# An antibody Fv against an ArsR family regulator

The binder covered a mostly helical surface of an ArsR family transcriptional regulator from Eremococcus coleocola, where hydrophobic side chains lay among acidic ones, bordered by loops and a strand. Every structure and effect described here was computed, and none was confirmed by experiment.

Target sequence: MQHEHELVQIFKLLGHPIRLTIVKLLSDADHMTVGAIVDAVELPQPTVSQQLAKLKAGNIVDAERAGTNVKYSLSNPIVKQIVKDIK

Starting Fv: VH: EVQLLESGGGVVQPGGSLRLSCAASGFKSKAFSENWVRQAPGRGLEWVSAIGAVIGRTYYADSVKGRFTISRDNSKNTLYLQMNSLRAEDTAVYYCAKNELLERPGSQGIVIYYWGQGTLVTVSS VL: DIVMTQSPLSLPVTPGEPASISCRSSQSLLNIDGNNRLDWYLQKPGQSPQLLIYLASIRASGVPDRFSGSGSGTDFTLKISRVEAEDVGVYYCMQSLEKRLTFGQGTRLEIK

Modelled complex:
Amino acid sequence: MQHEHELVQIFKLLGHPIRLTIVKLLSDADHMTVGAIVDAVELPQPTVSQQLAKLKAGNIVDAERAGTNVKYSLSNPIVKQIVKDIK
Amino acid sequence: EVQLLESGGGVVQPGGSLRLSCAASGFKSKAFSENWVRQAPGRGLEWVSAIGAVIGRTYYADSVKGRFTISRDNSKNTLYLQMNSLRAEDTAVYYCAKNELLERPGSQGIVIYYWGQGTLVTVSS
Amino acid sequence: DIVMTQSPLSLPVTPGEPASISCRSSQSLLNIDGNNRLDWYLQKPGQSPQLLIYLASIRASGVPDRFSGSGSGTDFTLKISRVEAEDVGVYYCMQSLEKRLTFGQGTRLEIK
Repeated sequence: MQHEHELVQIFKLLGHPIRLTIVKLLSDADHMTVGAIVDAVELPQPTVSQQLAKLKAGNIVDAERAGTNVKYSLSNPIVKQIVKDIK
Repeated sequence: EVQLLESGGGVVQPGGSLRLSCAASGFKSKAFSENWVRQAPGRGLEWVSAIGAVIGRTYYADSVKGRFTISRDNSKNTLYLQMNSLRAEDTAVYYCAKNELLERPGSQGIVIYYWGQGTLVTVSS
Repeated sequence: DIVMTQSPLSLPVTPGEPASISCRSSQSLLNIDGNNRLDWYLQKPGQSPQLLIYLASIRASGVPDRFSGSGSGTDFTLKISRVEAEDVGVYYCMQSLEKRLTFGQGTRLEIK
């Protein structure tokens, strides 16, 4: 039951067009700053930051400090496999 | 090996149309935008148009807006530039150019890195 | 649009001597991430442009260390410590702060 709840939460988080786009981007180009993600997806930074916060809270991405900036990476192994399969 | 190859250039009368193509191969990532950049004979580089790889938002220089349309066929991995209502000042070599994510400590840049060889468009009576 | 102004437009240089090219923008190129969104390209005779320097100061892969970039805000400089015959061509600065990219007019470097 707890494992099924985790899967349901993952699918709920991936069932959003912007979040899915960010996740597919991170599977393609690893360890990206918010600025690079914003540039790549061509959406306003507040919108991207909000969706990254949801992905981080859902344990789909990790944020790692690199100097004065934060880099995001796809960290959830289930999500990594899902994105690999739906290519 | 990464390659960009333009085609579709030629000679056309003022008011005519041409469609340029740029075939891409060898790229690992499809996530970064693509551009058209032109160079009139004996002149400098002029950015013409861009299309984003993710959402596909399009951008145009004022000199071509309303006359040129950029598009992409992902199934053929090919970038297009439809050029209508051509003018003598559109005479140039047209390059396709692709962005890449480049690293530095604590930061990153998405930068035009790959260039094709160019295709010549001549607009003359 | 952001206007990019290069000087000089023509630069004859004796081989082995240094060269310097200036690029000025009509507004600051400093992005909120702390990077200056200015790139330098070289177009050798008969070739497509190639990236030399990105983010004002970082050499692209394969670019010799005699090339360096500096500057911030609105004023940028490309330096070649010792010009070689293979460096002949036209040098362009370009801003990438906005999606609507703009190039400088170009600086033609020639051996005199």

Binder residues are marked HC (heavy chain) or LC (light chain), and unmarked residues belong to the target. Numbering runs sequentially along each chain.

At the start, CDR-H1 met Asp28 and Ala29, while CDR-H2 lay over the stretch from Ala40 to Leu43. CDR-H3 reached the loop from His31 to Thr33, the following helix and Lys71, and the light chain faced Asp39. Each variant was built on the current lead, initially the starting design, and compared with it.

## The target helix around Asp39 and Val41

LC K99Y replaced a CDR-L3 lysine that formed a salt bridge with Asp39 and hydrogen bonded to its backbone. The edit was predicted to weaken binding and was dropped. Tyrosine kept the backbone bond and rested against Glu42, but in this setting that apparently did not repay the lost charge pair.

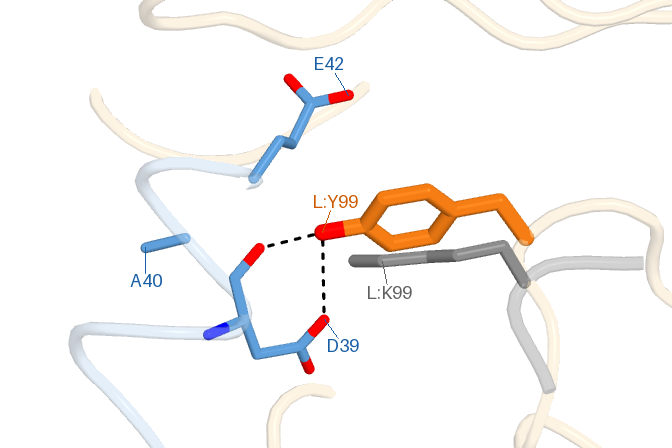
LC K99Y is shown near Asp39, Ala40 and Glu42, with the old side chain gray, the new one orange and target residues blue. These views use one predicted model apiece and draw its polar contacts as dashes; a bond that most other predictions lack is treated as absent in the text.

The next variant combined HC V54L with HC S107G. HC Val54 in CDR-H2 had packed against Ala40 and Val41, while HC Ser107 in CDR-H3 only grazed Asn69. The pair was expected to help, and the variant became the current lead. Leucine kept valine's contacts and extended to Thr21 and Leu25. The glycine had no lasting contact, and neighboring HC Gly106 lost its backbone bond to Asn69. Fuller coverage of the hydrophobic patch was the likely benefit, although neither edit was tried alone.

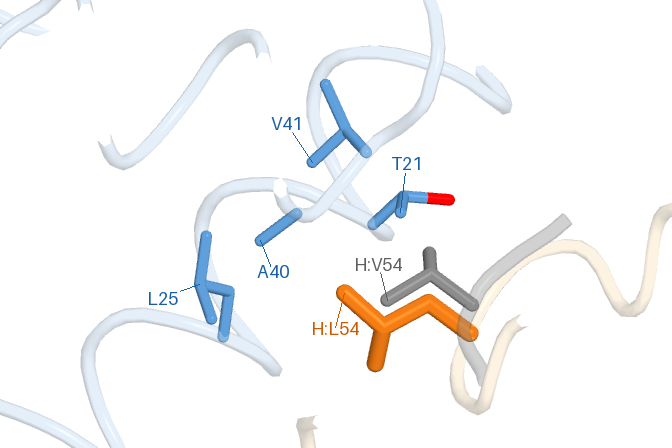
HC V54L is shown with Thr21, Leu25, Ala40 and Val41.

## Asp28, Glu42 and the surface between them

HC A31S and HC R57N came together. HC Ala31 had touched Asp28 and bonded to it through the binder's backbone, while HC Arg57 lay against Glu42 and bonded to that residue's backbone. This variant was predicted to strengthen binding, so both edits were carried forward. Serine kept the backbone bond and added a side-chain hydrogen bond to Asp28, whereas asparagine hardly reached Glu42. A small hydroxyl suits an exposed carboxylate and may explain the gain, but the credit could not be divided.

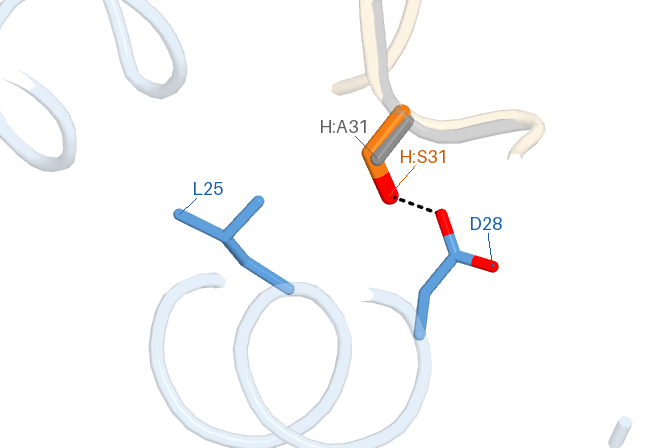
HC A31S is shown beside Leu25 and Asp28.

HC F32Y and HC I110V altered a ring that covered Ala29 and Ala40 and an isoleucine that sat on Ala36 and Ala40. Predicted binding stayed about level, and neither edit was kept. Tyrosine traded Ala29 for Leu25, and valine traded Ala40 for Asp39. HC Lys30 and HC Ser31 lost their backbone bonds to Asp28, while HC Gln108 gained packing, so the changes may have offset each other.

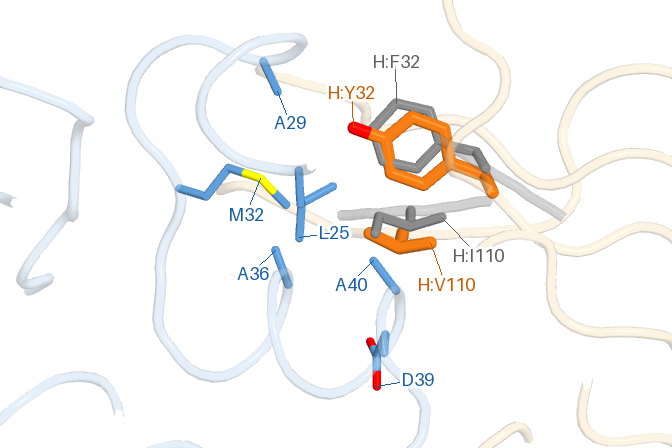
HC F32Y and HC I110V are shown with Leu25, Ala29, Met32, Ala36, Asp39 and Ala40.

In CDR-H2, HC A53T and HC N57S changed residues that only brushed Glu42. Together they were expected to hurt, and the current lead stood. Serine formed a hydrogen bond to Glu42, threonine made no stable contact, and LC Ile32 came away from Gln45. With other contacts gained elsewhere, the cause of the decline was unclear.

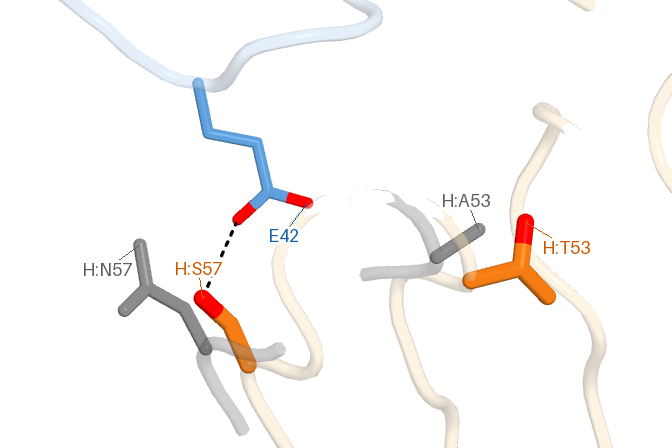
HC A53T and HC N57S are shown near Glu42.

HC S29V removed a hydroxyl bonded to Asp28, and HC I110W enlarged the side chain over Ala36 and Ala40. Binding was predicted to weaken sharply, and both were discarded. Valine scarcely met Asp28, and HC Ser31 lost its backbone bond there. Tryptophan packed against Met32, Asp39 and Ala40 and bonded to the Ala36 backbone, but HC Phe32 lost Ala40 and LC Ile32 lost Gln45. Lost polar bonding, crowding by the large ring, or both could have been responsible.

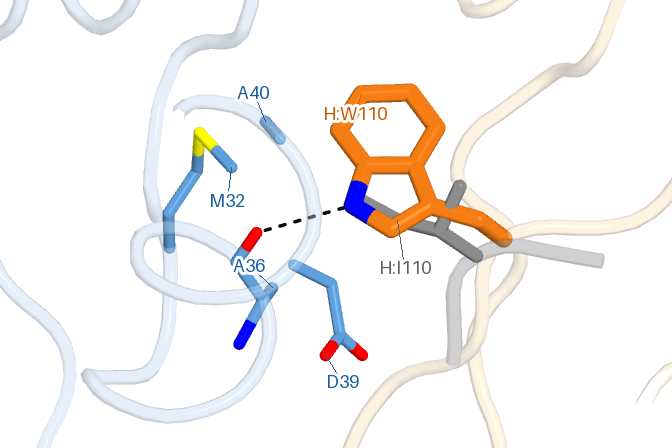
HC I110W is shown among Met32, Ala36, Asp39 and Ala40.

## Around Gln45, Leu43 and Ala36

LC I32F changed a CDR-L1 residue that had packed only against Gln45. This single edit was predicted to strengthen binding and joined the current lead. Phenylalanine retained Gln45 and spread across Val34, Gly35 and Val38. Glycine leaves a helix surface open, and a flat ring probably covered that spot and the adjacent valines better than isoleucine could.

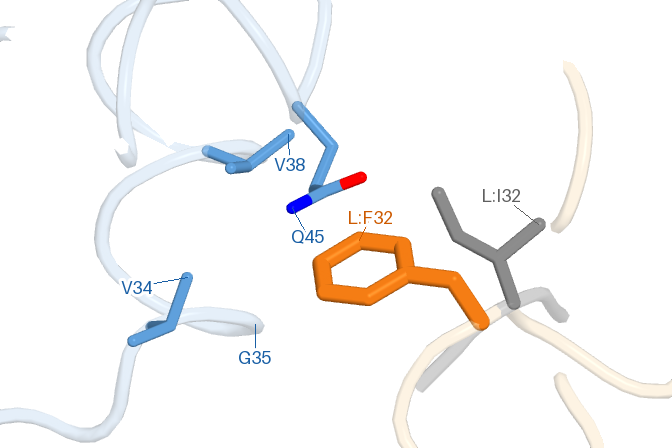
LC I32F is shown with Val34, Gly35, Val38 and Gln45.

HC I55L was paired with HC I110V, replacing isoleucines that touched Leu43 and the Ala36–Ala40 surface, respectively. Little change in binding was expected, and the pair was set aside. Leucine kept Leu43 and added Thr21, while valine again moved from Ala40 to Asp39. Hydrogen bonds from HC Asn57 to Glu42 and from LC Lys99 to the Asp39 backbone disappeared. Similar aliphatic side chains seemed tolerable at both sites.

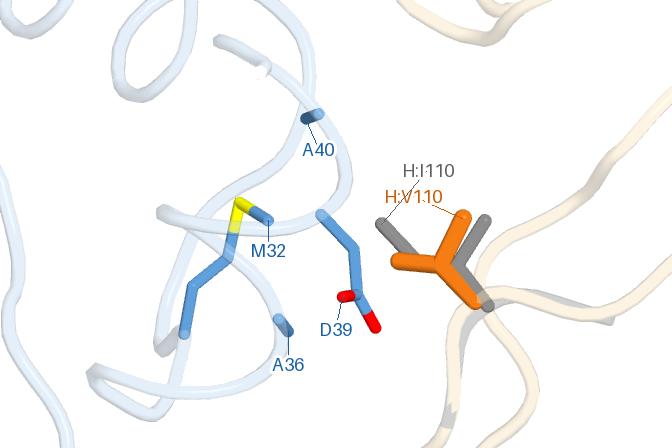
HC I110V is shown against Met32, Ala36, Asp39 and Ala40.

Another variant joined HC I55Y, at the Leu43 contact, with LC F32L, at the ring spanning Val34, Gly35, Val38 and Gln45. It was expected to hurt and was not adopted. Tyrosine left Leu43 to pack against Thr21 and Val41, with a hydrogen bond to Thr21. Leucine kept only a glancing contact with Gln45. Losing the light-chain ring was a plausible cause, given its earlier benefit, though tyrosine may have contributed.

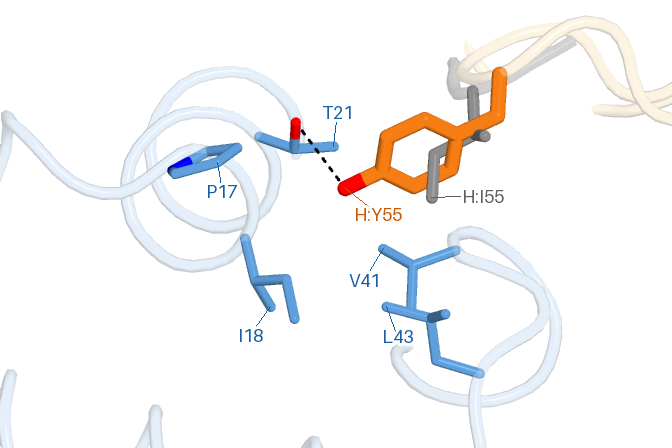
HC I55Y is shown with Pro17, Ile18, Thr21, Val41 and Leu43.

HC I110V was then made alone, shortening the side chain on Ala36 and Ala40. The prediction was essentially unchanged, so isoleucine stayed. Valine touched Ala36 and Asp39, HC Phe32 gained Leu25 and Met32, and HC Asn57 lost its bond to Glu42. The site appeared to accept either branched residue, with small adjustments nearby.

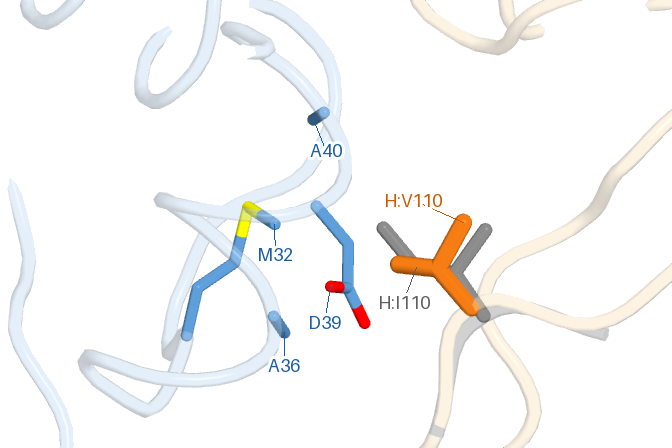
HC I110V is shown near Met32, Ala36, Asp39 and Ala40.

HC G52K added a side chain where glycine had barely reached Glu42, and HC I55F replaced the isoleucine on Leu43. The combination was predicted to weaken binding and was left behind. Lysine formed a salt bridge with Glu42, and phenylalanine moved to Thr21 and Val41. HC Phe32 lost Ala40, and LC Lys99 lost its bond to the Asp39 backbone. Like tyrosine before it, the ring abandoned Leu43, which suggested a poor fit, although neither aromatic edit was isolated.

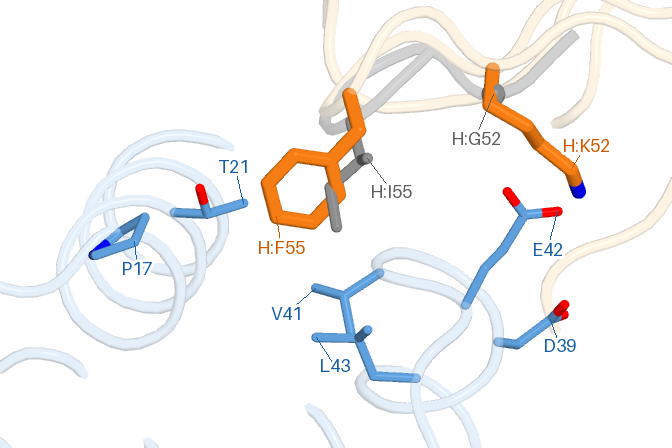
HC G52K and HC I55F are shown with Pro17, Thr21, Asp39, Val41, Glu42 and Leu43.

## The light chain facing Asp39

LC R37K exchanged the CDR-L1 arginine paired with Asp39 for another basic residue. It was expected neither to help nor to hurt, and arginine was retained. Lysine preserved the salt bridge, suggesting that either positive group could serve.

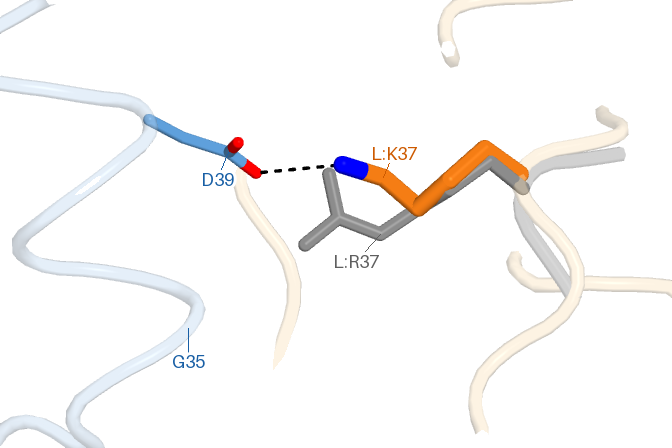
LC R37K is shown beside Gly35 and Asp39.

LC K99Y returned alongside HC T58I. In the current lead, LC Lys99 bonded to the Asp39 backbone and lay against Glu42, while HC Thr58 had no regular target contact. Predicted binding hardly moved, and neither edit was taken up. Tyrosine kept only the Glu42 packing, and isoleucine stayed off the target. The lysine had no salt bridge to lose in this background, which may explain the milder result, though an effect of HC T58I could not be excluded.

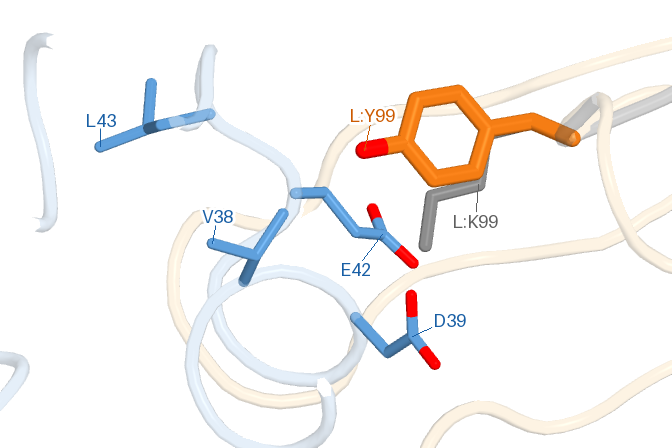
LC K99Y is shown with Val38, Asp39, Glu42 and Leu43.

LC N31R lengthened a CDR-L1 residue that had no persistent contact with the target. No appreciable effect on binding was predicted, and the current lead remained. Arginine packed against Gly35, bonded to its backbone and formed a salt bridge with Asp39. Because LC Arg37 already paired with that carboxylate, another charge may have added too little to repay ordering a flexible side chain.

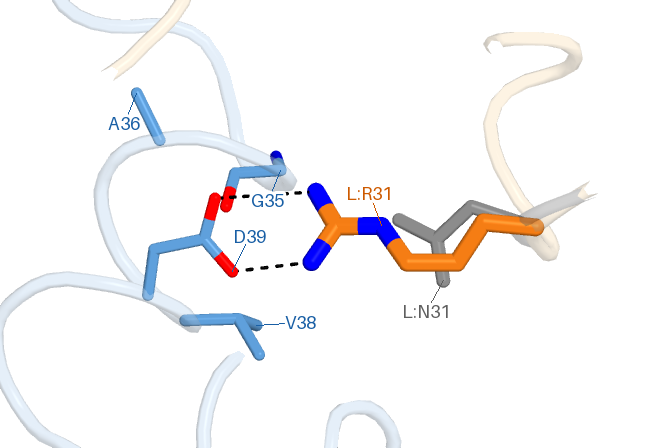
LC N31R is shown with Gly35, Ala36, Val38 and Asp39.

## The target loops and adjoining helix

HC Q108I replaced a CDR-H3 glutamine that hydrogen bonded to the backbone of His31 and Thr33 and to the Thr33 side chain, against which it also packed. The edit was expected to hurt severely and was rejected. Isoleucine packed against Thr33 and Lys71 but could form none of those bonds, and new contacts from HC Glu103 to His31 did not compensate. The loop's exposed polar groups probably needed the amide as a partner.

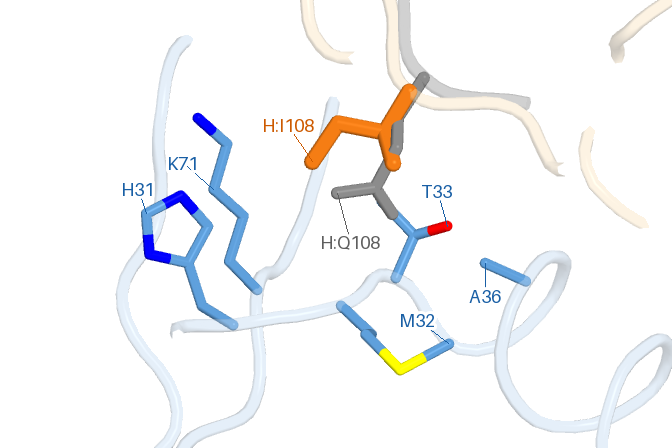
HC Q108I is shown with His31, Met32, Thr33, Ala36 and Lys71.

HC I55P and HC N57D changed the CDR-H2 residues that packed against Leu43 and bonded to Glu42. A large weakening of binding was predicted, so neither was kept. Proline only skimmed Thr21, and aspartate only skimmed Val41. HC Leu54 lost Leu25 and Ala40, and HC Tyr59 no longer packed against Glu42. Proline may have distorted the loop, while aspartate may have been repelled by Glu42.

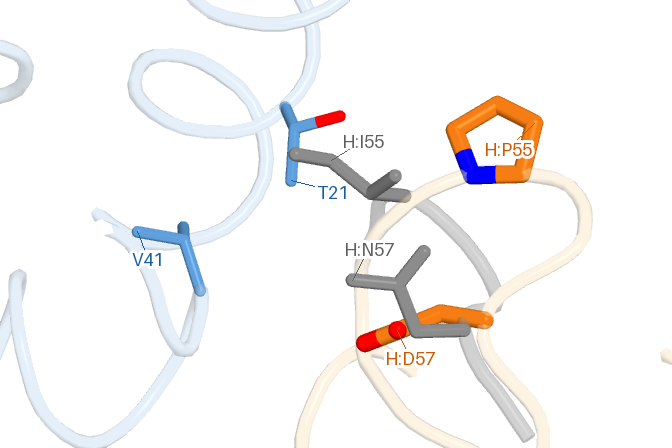
HC I55P and HC N57D are shown near Thr21 and Val41, with the old binder laid onto the new pose.

HC L101P replaced a CDR-H3 leucine resting on Met32, and LC D33R reversed the charge of a residue just touching Gly35. This variant was expected to hurt badly and did not displace the current lead. Arginine packed against Gly35, paired with Asp39 and bonded to Gln45, but proline lost contact with the target. HC Ile110 also lost Ala40, and LC Phe32 lost Val34. Proline may have reshaped CDR-H3, or arginine may have disturbed the neighboring ring.

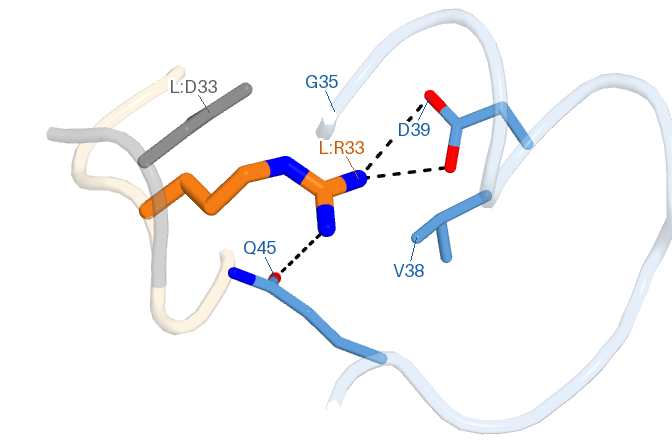
LC D33R is shown with Gly35, Val38, Asp39 and Gln45.

## The whole interface

The best design overall carried HC A31S, HC V54L, HC R57N, HC S107G and LC I32F. It was predicted to bind far more strongly than the starting Fv, with a confidently modelled interface.

Final Fv: VH: EVQLLESGGGVVQPGGSLRLSCAASGFKSKSFSENWVRQAPGRGLEWVSAIGALIGNTYYADSVKGRFTISRDNSKNTLYLQMNSLRAEDTAVYYCAKNELLERPGGQGIVIYYWGQGTLVTVSS VL: DIVMTQSPLSLPVTPGEPASISCRSSQSLLNFDGNNRLDWYLQKPGQSPQLLIYLASIRASGVPDRFSGSGSGTDFTLKISRVEAEDVGVYYCMQSLEKRLTFGQGTRLEIK

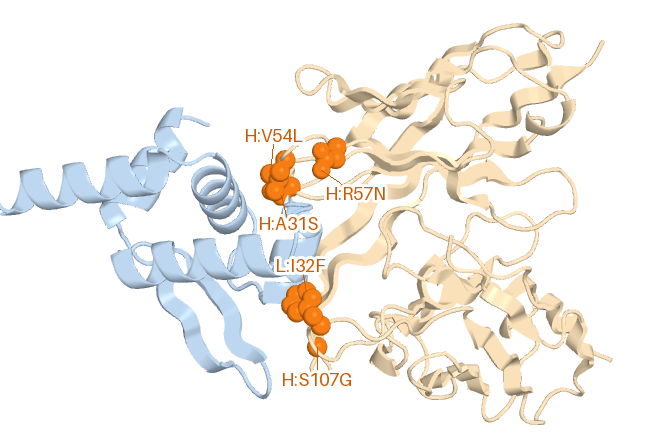
The final complex is shown with the target pale blue, the binder pale orange and side chains that differ from the start as orange spheres.

The predictions favored hydrophobic coverage held in place by polar bonds. The clearest preferences were an aromatic ring at LC 32, over Val34, Gly35 and Val38, and glutamine at HC 108, bonded to the His31–Thr33 loop. Paired edits supported leucine at HC 54 on the Thr21, Leu25, Ala40 and Val41 patch, and serines at HC 29 and HC 31 facing Asp28. Moderate aliphatic residues suited HC 55 and HC 110, and either arginine or lysine at LC 37 served Asp39.

The predictions argued against replacing the HC 108 amide with a hydrophobic group. With less certainty, because the edits came in pairs, they disfavored proline at HC 55 or HC 101, bulky rings at HC 55 or HC 110, and an acid at HC 57 beside Glu42. Extra salt bridges to Asp39 or Glu42 never came with a predicted gain, so the favored approach was to cover open hydrophobic surface while preserving the bonds to Asp28 and the His31–Thr33 loop.